Reading the interface of a minibinder against an Actinomycetes transposase

Target transposase: MLTGRRYLLAFTPEQEEFAELIGDACRVVWNTALEQRRTYRQRGVFIGYVEQARQMAEAKKDFPWLAEAPSHPLQQTLRDLEKACRTHGTFKVHRRSKRKSAPRFRFPDPKHLTVERISRRWGRVRLPKLGWVRFRWTRSLGGELRPC

Starting binder, 93 residues: NKKKKRKLSSMLFVMYLFLKYGAVDDKDAIKNQIKKVKKQLKEYKDNKKAAKLLKELIKILKEIKKKDKKEKEKLAKKIIKAVKELQKEILKN

Backbone model:
Amino acid sequence: MLTGRRYLLAFTPEQEEFAELIGDACRVVWNTALEQRRTYRQRGVFIGYVEQARQMAEAKKDFPWLAEAPSHPLQQTLRDLEKACRTHGTFKVHRRSKRKSAPRFRFPDPKHLTVERISRRWGRVRLPKLGWVRFRWTRSLGGELRPC
Amino acid sequence: NKKKKRKLSSMLFVMYLFLKYGAVDDKDAIKNQIKKVKKQLKEYKDNKKAAKLLKELIKILKEIKKKDKKEKEKLAKKIIKAVKELQKEILKN
Repeated sequence: MLTGRRYLLAFTPEQEEFAELIGDACRVVWNTALEQRRTYRQRGVFIGYVEQARQMAEAKKDFPWLAEAPSHPLQQTLRDLEKACRTHGTFKVHRRSKRKSAPRFRFPDPKHLTVERISRRWGRVRLPKLGWVRFRWTRSLGGELRPC
Repeated sequence: NKKKKRKLSSMLFVMYLFLKYGAVDDKDAIKNQIKKVKKQLKEYKDNKKAAKLLKELIKILKEIKKKDKKEKEKLAKKIIKAVKELQKEILKN
């Protein structure tokens, strides 16, 4: 079961462009890893998150575009894929289409992030390669918010 | 800017993964990859080095269906080499 929390970030225009890059990278990773699982399964072979993450780490050395994206969203994408395949079956899990909605990110465990409250209704979180990103302070991250 | 460069790099990433770690023998999948590389070749025709490398990739893809697992790993290494040269070339310009 996935245990992370989701919340909506308020991006600057520059951050929005980079968020689009991250979303595109996650989509390509999802689609590529899904197709790999399908191909393996047609041969009676299982490939799971651990091996797909290892292959991703190796591929980052040769694909600067992929290396530009923060590691955590990419790793989380692979975890989400494994859960989806386990839950629904590999051939029933769908490819992700290009940019259909605003970018969303799943935060890792909040204790690995620097979070600050900047006003009664606004916070900011420091995300790798995005810098400080604002969000509405209306939801606790894991029960309470604290600087990471 | 470079959504065009990223489109090329993501295409090469997919090809690399299937050649190195998978055994994609599906003729339609290979034909689809060739079609994608030819499309990129049109986008980069004014860059002589990039065009040459893209033509080399097409040649490799046409060879792949005839090869066993060990030779596919060899072709994947050739893909990596061409990808590194392509990325270096398009980052210059």

The site is mostly helical. Its hydrophobic patch includes target Val28, Ala59, Phe63 and Trp65, bordered by charged residues such as target Asp24, Glu35, Arg43 and Asp62. The binder lays helix 1 across the patch, with its Phe13 in the middle, while helix 4 meets target residues 62 to 64.

Every structure and outcome here is a computed view of the interface, with no laboratory measurement behind it. Mutations are always in the binder, and each candidate is compared with the parent, the best design so far.

Does Met15His + Tyr21Asn + Lys48Pro strengthen, weaken or preserve binding?

Prediction: Roughly preserves it, and the parent stays. Like tyrosine, Asn21 hydrogen-bonds through its backbone to target Tyr40 and rests against target Gln55, to which it adds a hydrogen bond. Positions 15 and 48 have no lasting contact with the target. The ring at 21 seems dispensable in this setting.

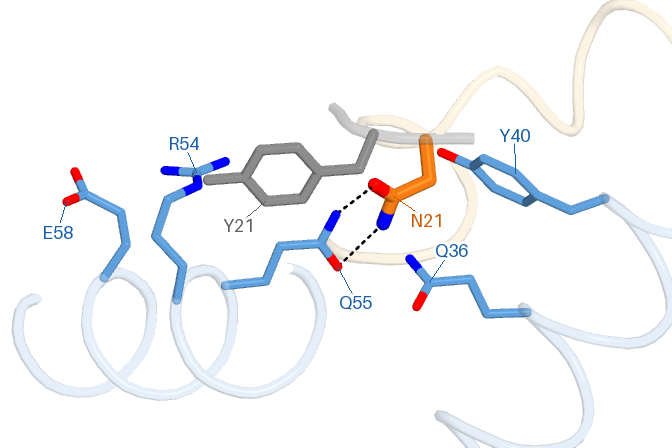
Tyr21Asn, with the old side chain gray, the new one orange, and target residues including Tyr40 and Gln55 blue. In every panel, a dashed line is a polar contact in that particular model; a bond that most other predictions lack is treated as absent in the text.

With Lys3Arg + Ser9Glu + Tyr21Met, does the binder hold on any differently?

Prediction: Yes, it loses much of its hold. In the parent, Lys3 pairs with target Glu20, Ser9 touches target Trp65 and Tyr21 meets target Gln55. The candidate cannot be placed reliably, so the cause remains open.

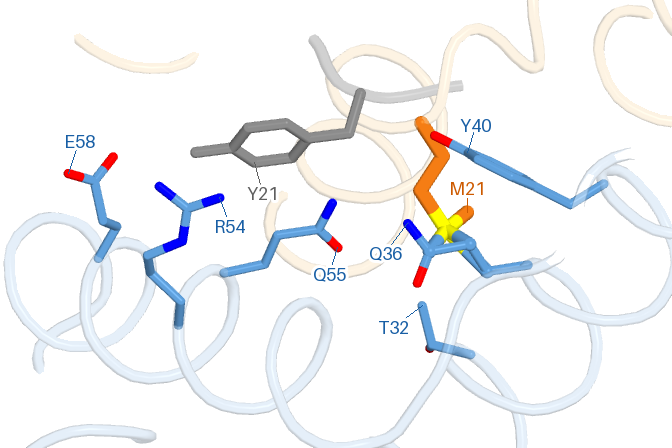
Tyr21Met beside target Gln36, Tyr40 and Gln55.

What does Arg6Met + Ser10Phe + Tyr21Leu + Gln87Asp do to binding?

Prediction: Binding becomes much weaker, and no dependable arrangement emerges. Methionine cannot keep Arg6's salt bridge to target Asp24, and phenylalanine may crowd the spot where little Ser10 meets target Val28 and Trp65.

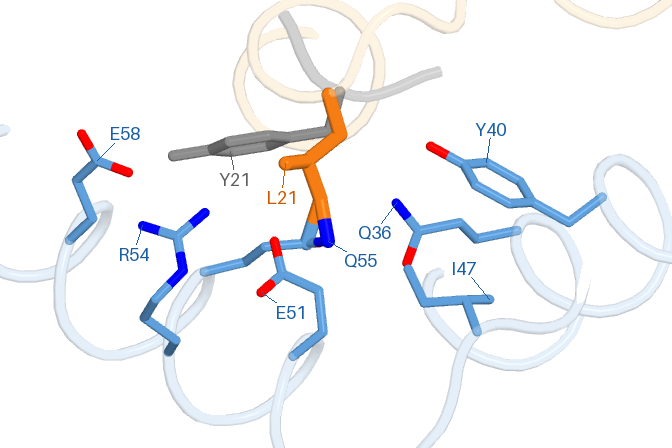
Tyr21Leu near target Tyr40, Arg54 and Gln55.

What is the best estimate for Leu17Pro + Tyr21Lys + Ile80Phe?

Prediction: It weakens binding greatly, leaving the binder's placement uncertain. Leu17 only grazes target Thr32 and Gln55, and Ile80 has no regular target partner. Proline may instead distort helix 1, which carries most of the interface.

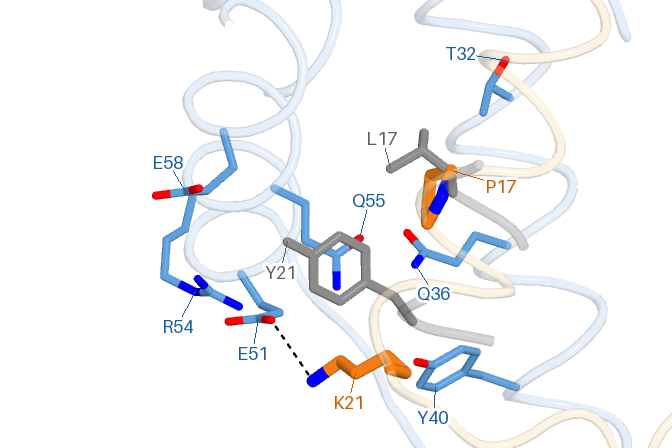
Tyr21Lys and Leu17Pro with target Thr32, Tyr40 and Gln55.

If we swap in Arg6Leu + Ser10Gly + Tyr21Asn, does the grip change?

Prediction: Yes, it loosens sharply, with no trustworthy complex to inspect. Since Asn21 is tolerated in the first candidate, suspicion falls on losing Arg6's salt bridge to target Asp24 or on placing flexible glycine in helix 1.

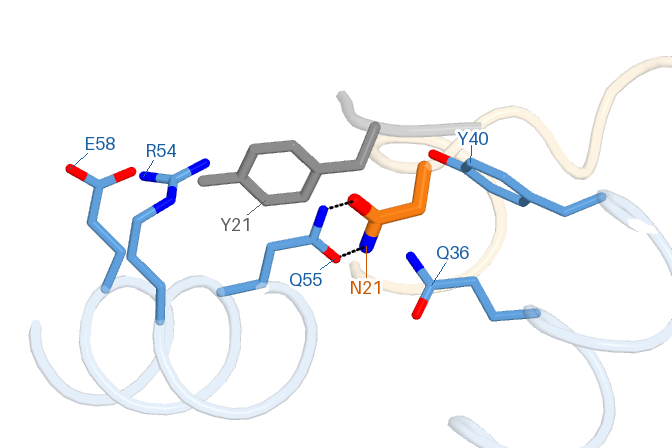
Tyr21Asn among target Gln36, Tyr40 and Gln55.

What consequence does Arg6Leu + Ser9Gln + Tyr21Ser have?

Prediction: Binding becomes weaker. Leu6 reaches target Val28 but gives up target Leu21, Asp24 and Trp65. Gln9 only brushes target Trp65, and binder Ser10 loses that ring. Ser21 hydrogen-bonds to target Tyr40, apparently without making up for the thinner packing.

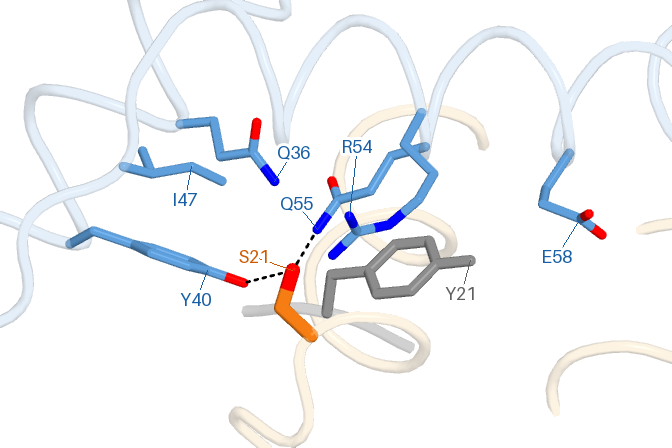
Tyr21Ser with target Tyr40, Ile47 and Gln55.

Would Arg6Lys + Leu12Glu + Val14Ile + Ile80Pro strengthen, weaken or preserve binding?

Prediction: Weakens it severely, by this estimate. The new contacts cannot be read with confidence. Glu12 puts a charge where leucine lay against target Phe63, and Pro80 may disrupt helix 4; either could be costly.

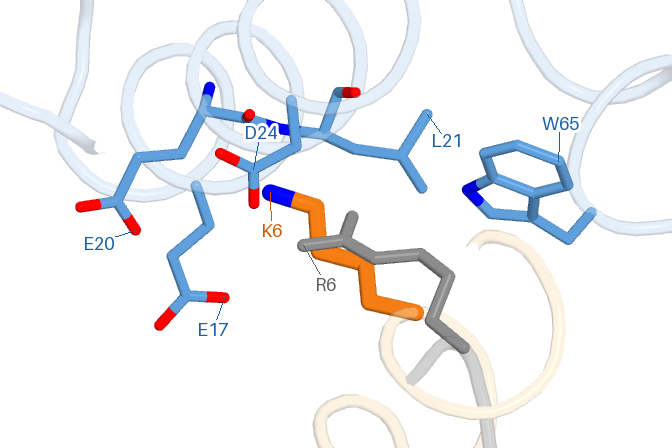
Arg6Lys, overlaid on the parent's pose, near target Glu20, Asp24 and Trp65.

Does Ser10Ala + Leu12Phe + Tyr16Lys + Ile80Leu alter the binder's hold?

Prediction: Yes, it holds far less well and finds no clear position. The parent's Leu12 and Tyr16 both lean on target Phe63, so enlarging one and replacing the other's ring with a charged chain may spoil that fit.

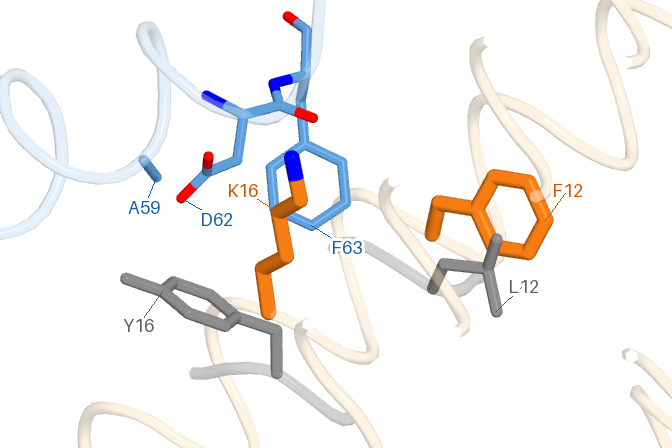
Tyr16Lys and Leu12Phe, overlaid on the parent's pose, with target Ala59, Asp62 and Phe63.

How does Lys3Ala + Val24Thr + Gln87Met affect binding?

Prediction: Binding becomes weaker. Ala3 loses the salt bridge to target Glu20. Met87 lies against target Phe63 and Trp65 but lacks glutamine's hydrogen bond to the backbone of target Asp62. Position 24 stays out of the interface, making the lost polar links plausible causes.

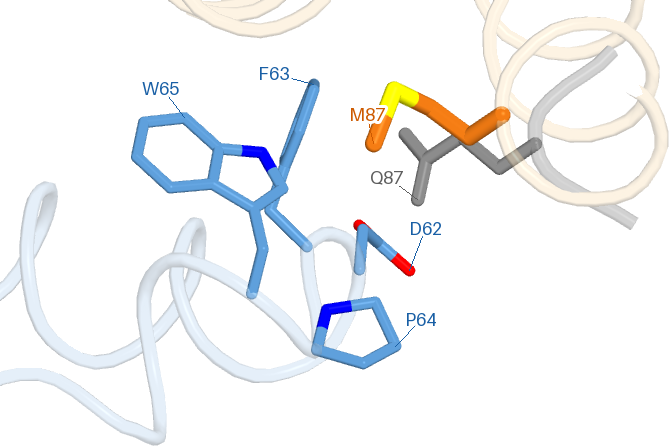
Gln87Met beside target Asp62, Phe63, Pro64 and Trp65.

What should we expect from Ser9Arg + Phe13Leu + Val14Ser?

Prediction: It strengthens binding greatly, and this candidate becomes the parent. Arg9 keeps the contact with target Trp65. Leu13 retains target Thr32 and Phe63 and gains target Met56, though it touches fewer residues than phenylalanine. Ser14 trades packing against target Thr32 for a hydrogen bond to target Glu35, which also gains a salt bridge from binder Lys36. Leucine may fit the patch more comfortably while serine suits its polar rim, but their effects cannot be separated.

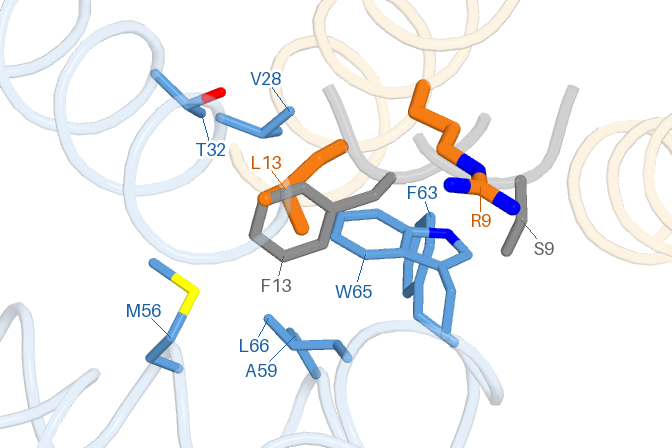
Phe13Leu and Ser9Arg with target Thr32, Met56, Phe63 and Trp65.

With Leu12Ile + Leu13Ser + Asp26Ile, is the hold any different?

Prediction: Yes, it is far weaker, and the bound arrangement is unresolved. Serine is probably too small and polar to replace Leu13 against target Met56 and Phe63. Ile26 also removes the charge that paired with target Arg43.

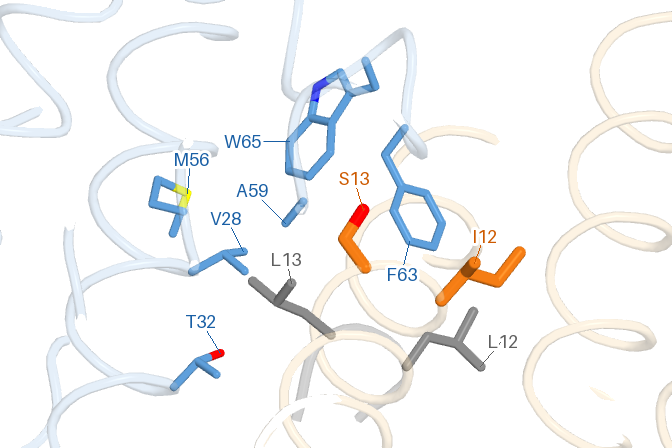
Leu13Ser and Leu12Ile near target Thr32, Met56 and Phe63.

What follows for binding from Leu12Asp + Leu13His + Tyr16Trp?

Prediction: Binding becomes much weaker, with no reliable placement. All three positions neighbor target Phe63 in the parent. Exchanging two leucines for charged or polar groups likely suits this greasy surface poorly, and the tryptophan's own effect is hidden.

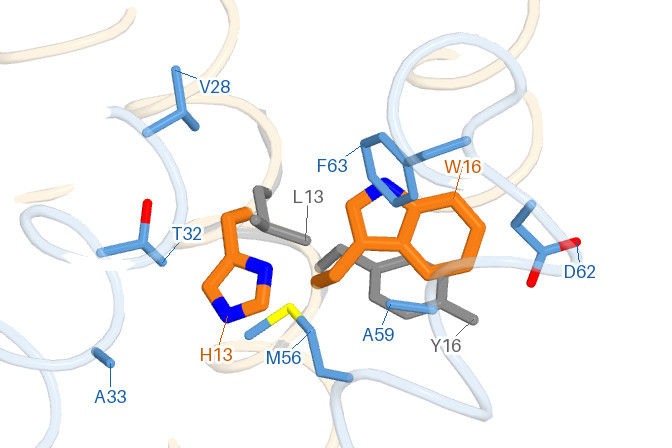
Leu13His and Tyr16Trp, overlaid on the parent's pose, with target Met56, Asp62 and Phe63.

Is binding strengthened, weakened or preserved by Tyr21Asn + Lys36Gln + Gln87Ala?

Prediction: Greatly weakened, by this estimate. Asn21 hydrogen-bonds to target Gln55, but Gln36 drops the salt bridge to target Glu35. Ala87 still touches target Phe63 while losing hydrogen bonds to target Asp62 and Trp65, which may help anchor helix 4.

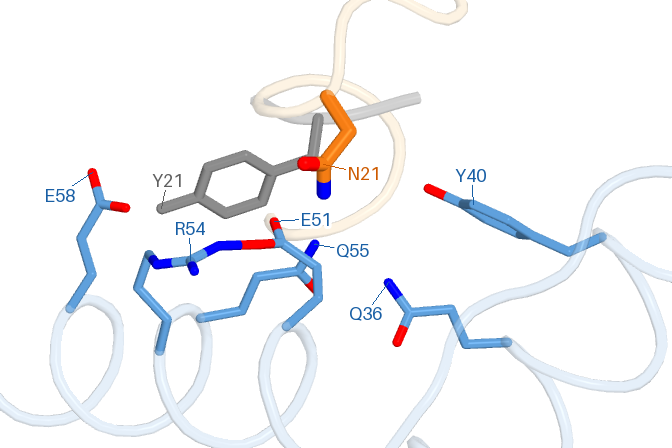
Tyr21Asn near target Tyr40, Gln55 and Glu58.

If we swap in Arg6Leu + Tyr16Trp + Asp26Trp, does the binder hold differently?

Prediction: Yes, it holds on better and becomes the parent. Leu6 rests against target Asp24 and removes a positive charge near target Arg27. Unlike in the earlier Arg6Leu candidates, the arginine has no salt bridge left to lose. Trp16 keeps tyrosine's contacts, including the hydrogen bond to target Asp62, and adds target Glu58. In the binder's loop, Trp26 gives up a salt bridge but covers target Thr39, Tyr40 and Arg43. Broader packing and less repulsion may both help, as may a new salt bridge from binder Lys2 to target Asp24.

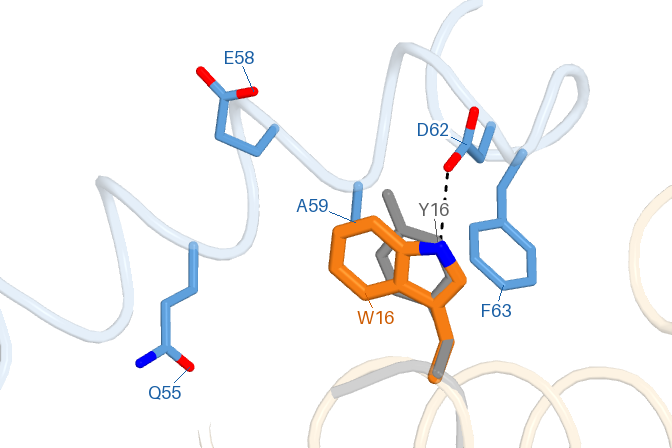
Tyr16Trp with target Glu58, Ala59, Asp62 and Phe63.

What consequence does Lys3Glu + Leu19Ile + Lys36Gln + Leu91Glu have?

Prediction: Binding becomes stronger, and all four mutations pass into the parent. Lys3 sat near the like-charged target Arg99, whereas Glu3 pairs with target Arg27 and lies against target Lys98. Ile19 and Glu91 have little or no target contact, and Gln36 loses the bridge to target Glu35. Charge matching at position 3 is the likeliest explanation, although it is not tested alone.

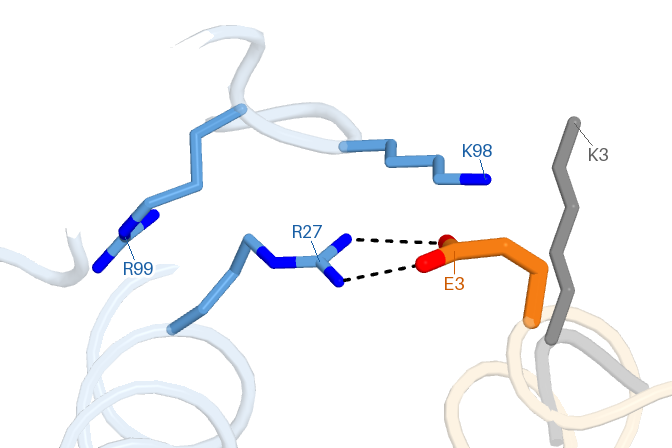
Lys3Glu among target Arg27, Lys98 and Arg99.

What is the best estimate for Leu6Val + Leu17Glu + Glu91Arg?

Prediction: It weakens binding greatly. The shorter Val6 loses target Asp24, and both Glu17 and binder Leu13 are out of touch with target Met56. A charge at 17 may disturb the hydrophobic center. New salt bridges, including Arg91 to target Glu68, evidently do not compensate.

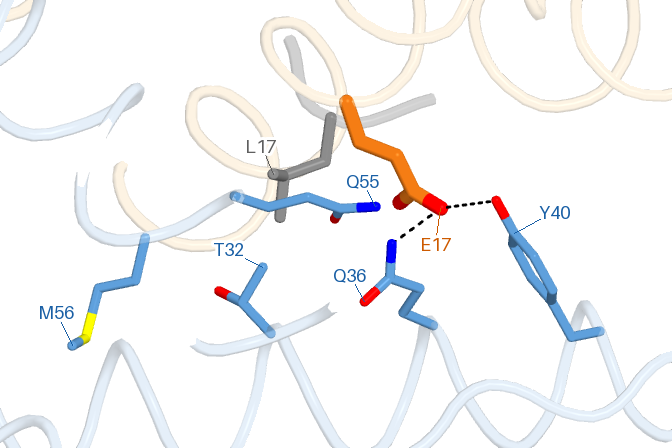
Leu17Glu beside target Gln36, Gln55 and Met56.

Does Arg9Gln + Ser14Gly + Asn32Lys change the grip?

Prediction: Not really; it is about the same, and the parent stays. Gln9 still lies against target Trp65, and Ser14 had only faint contacts left to lose. Lys32 gives up a hydrogen bond to target Glu35, suggesting some freedom along this rim.

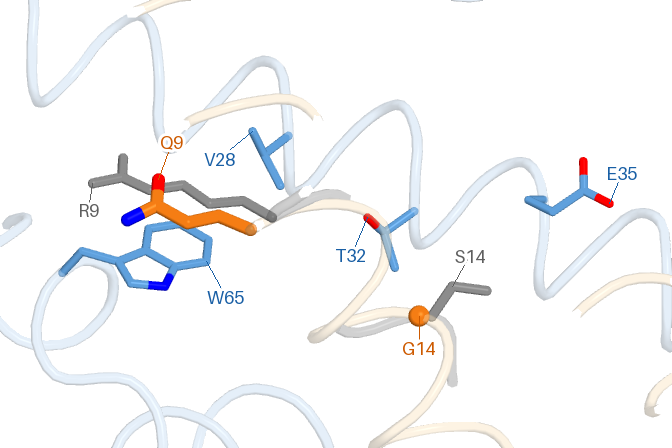
Arg9Gln and Ser14Gly with target Thr32, Glu35 and Trp65.

What does Leu6Phe + Ser10Asp + Leu13Ala do to binding?

Prediction: Binding becomes weaker. Phe6 spreads over target Asp24, Arg27 and Val28, and Asp10 pairs with target Arg95. Ala13, however, scarcely reaches the patch that leucine filled, a loss that probably outweighs those gains.

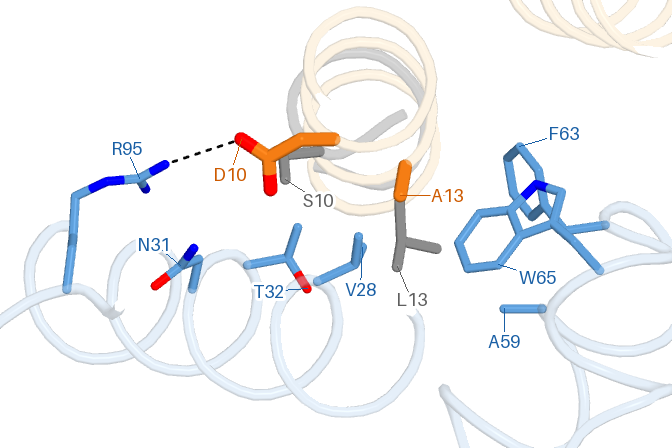
Leu13Ala and Ser10Asp with target Val28, Thr32, Phe63 and Arg95.

The best design overall carries Lys3Glu + Arg6Leu + Ser9Arg + Phe13Leu + Val14Ser + Tyr16Trp + Leu19Ile + Asp26Trp + Lys36Gln + Leu91Glu. Its interface is modelled with confidence, and it is predicted to bind far better than the starting design.

Final binder: NKEKKLKLRSMLLSMWLFIKYGAVDWKDAIKNQIKQVKKQLKEYKDNKKAAKLLKELIKILKEIKKKDKKEKEKLAKKIIKAVKELQKEIEKN

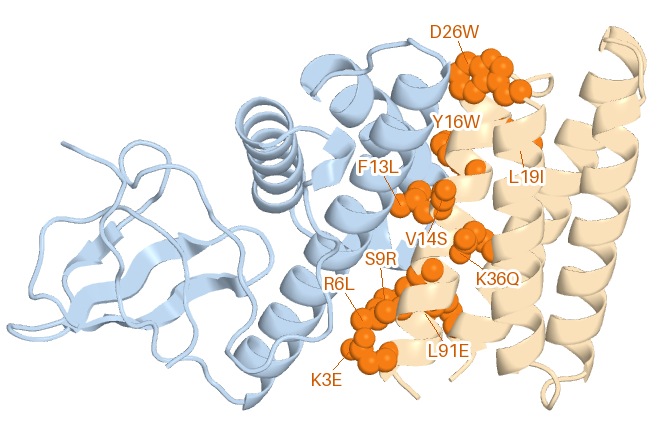
The final complex, with the target pale blue, the binder pale orange and the mutated side chains as orange spheres.

The predictions favor a hydrophobic center on helix 1, though each preference is inferred from grouped mutations. Binder position 13 suits leucine, against target Thr32, Met56, Phe63 and Trp65. Position 16 suits an aromatic side chain that covers target Ala59 and Phe63 while hydrogen-bonding to target Asp62. Around this center, they favor binder Trp26 across target Thr39, Tyr40 and Arg43, and binder Gln87 hydrogen-bonded to target Trp65. Charges are best matched locally: binder Lys2 to target Glu20 and Asp24, Glu3 to target Arg27, and Lys84 to target Asp62.

The predictions disfavor small or polar residues at binder position 13, charges at 12, 16 or 17, and prolines within helices 1 and 4. Every candidate that replaces the binder's Ser10, Leu12, Ile80 or Gln87 also fares worse, so these are safest kept. Extra salt bridges at the edge are not expected to repay lost packing in the middle.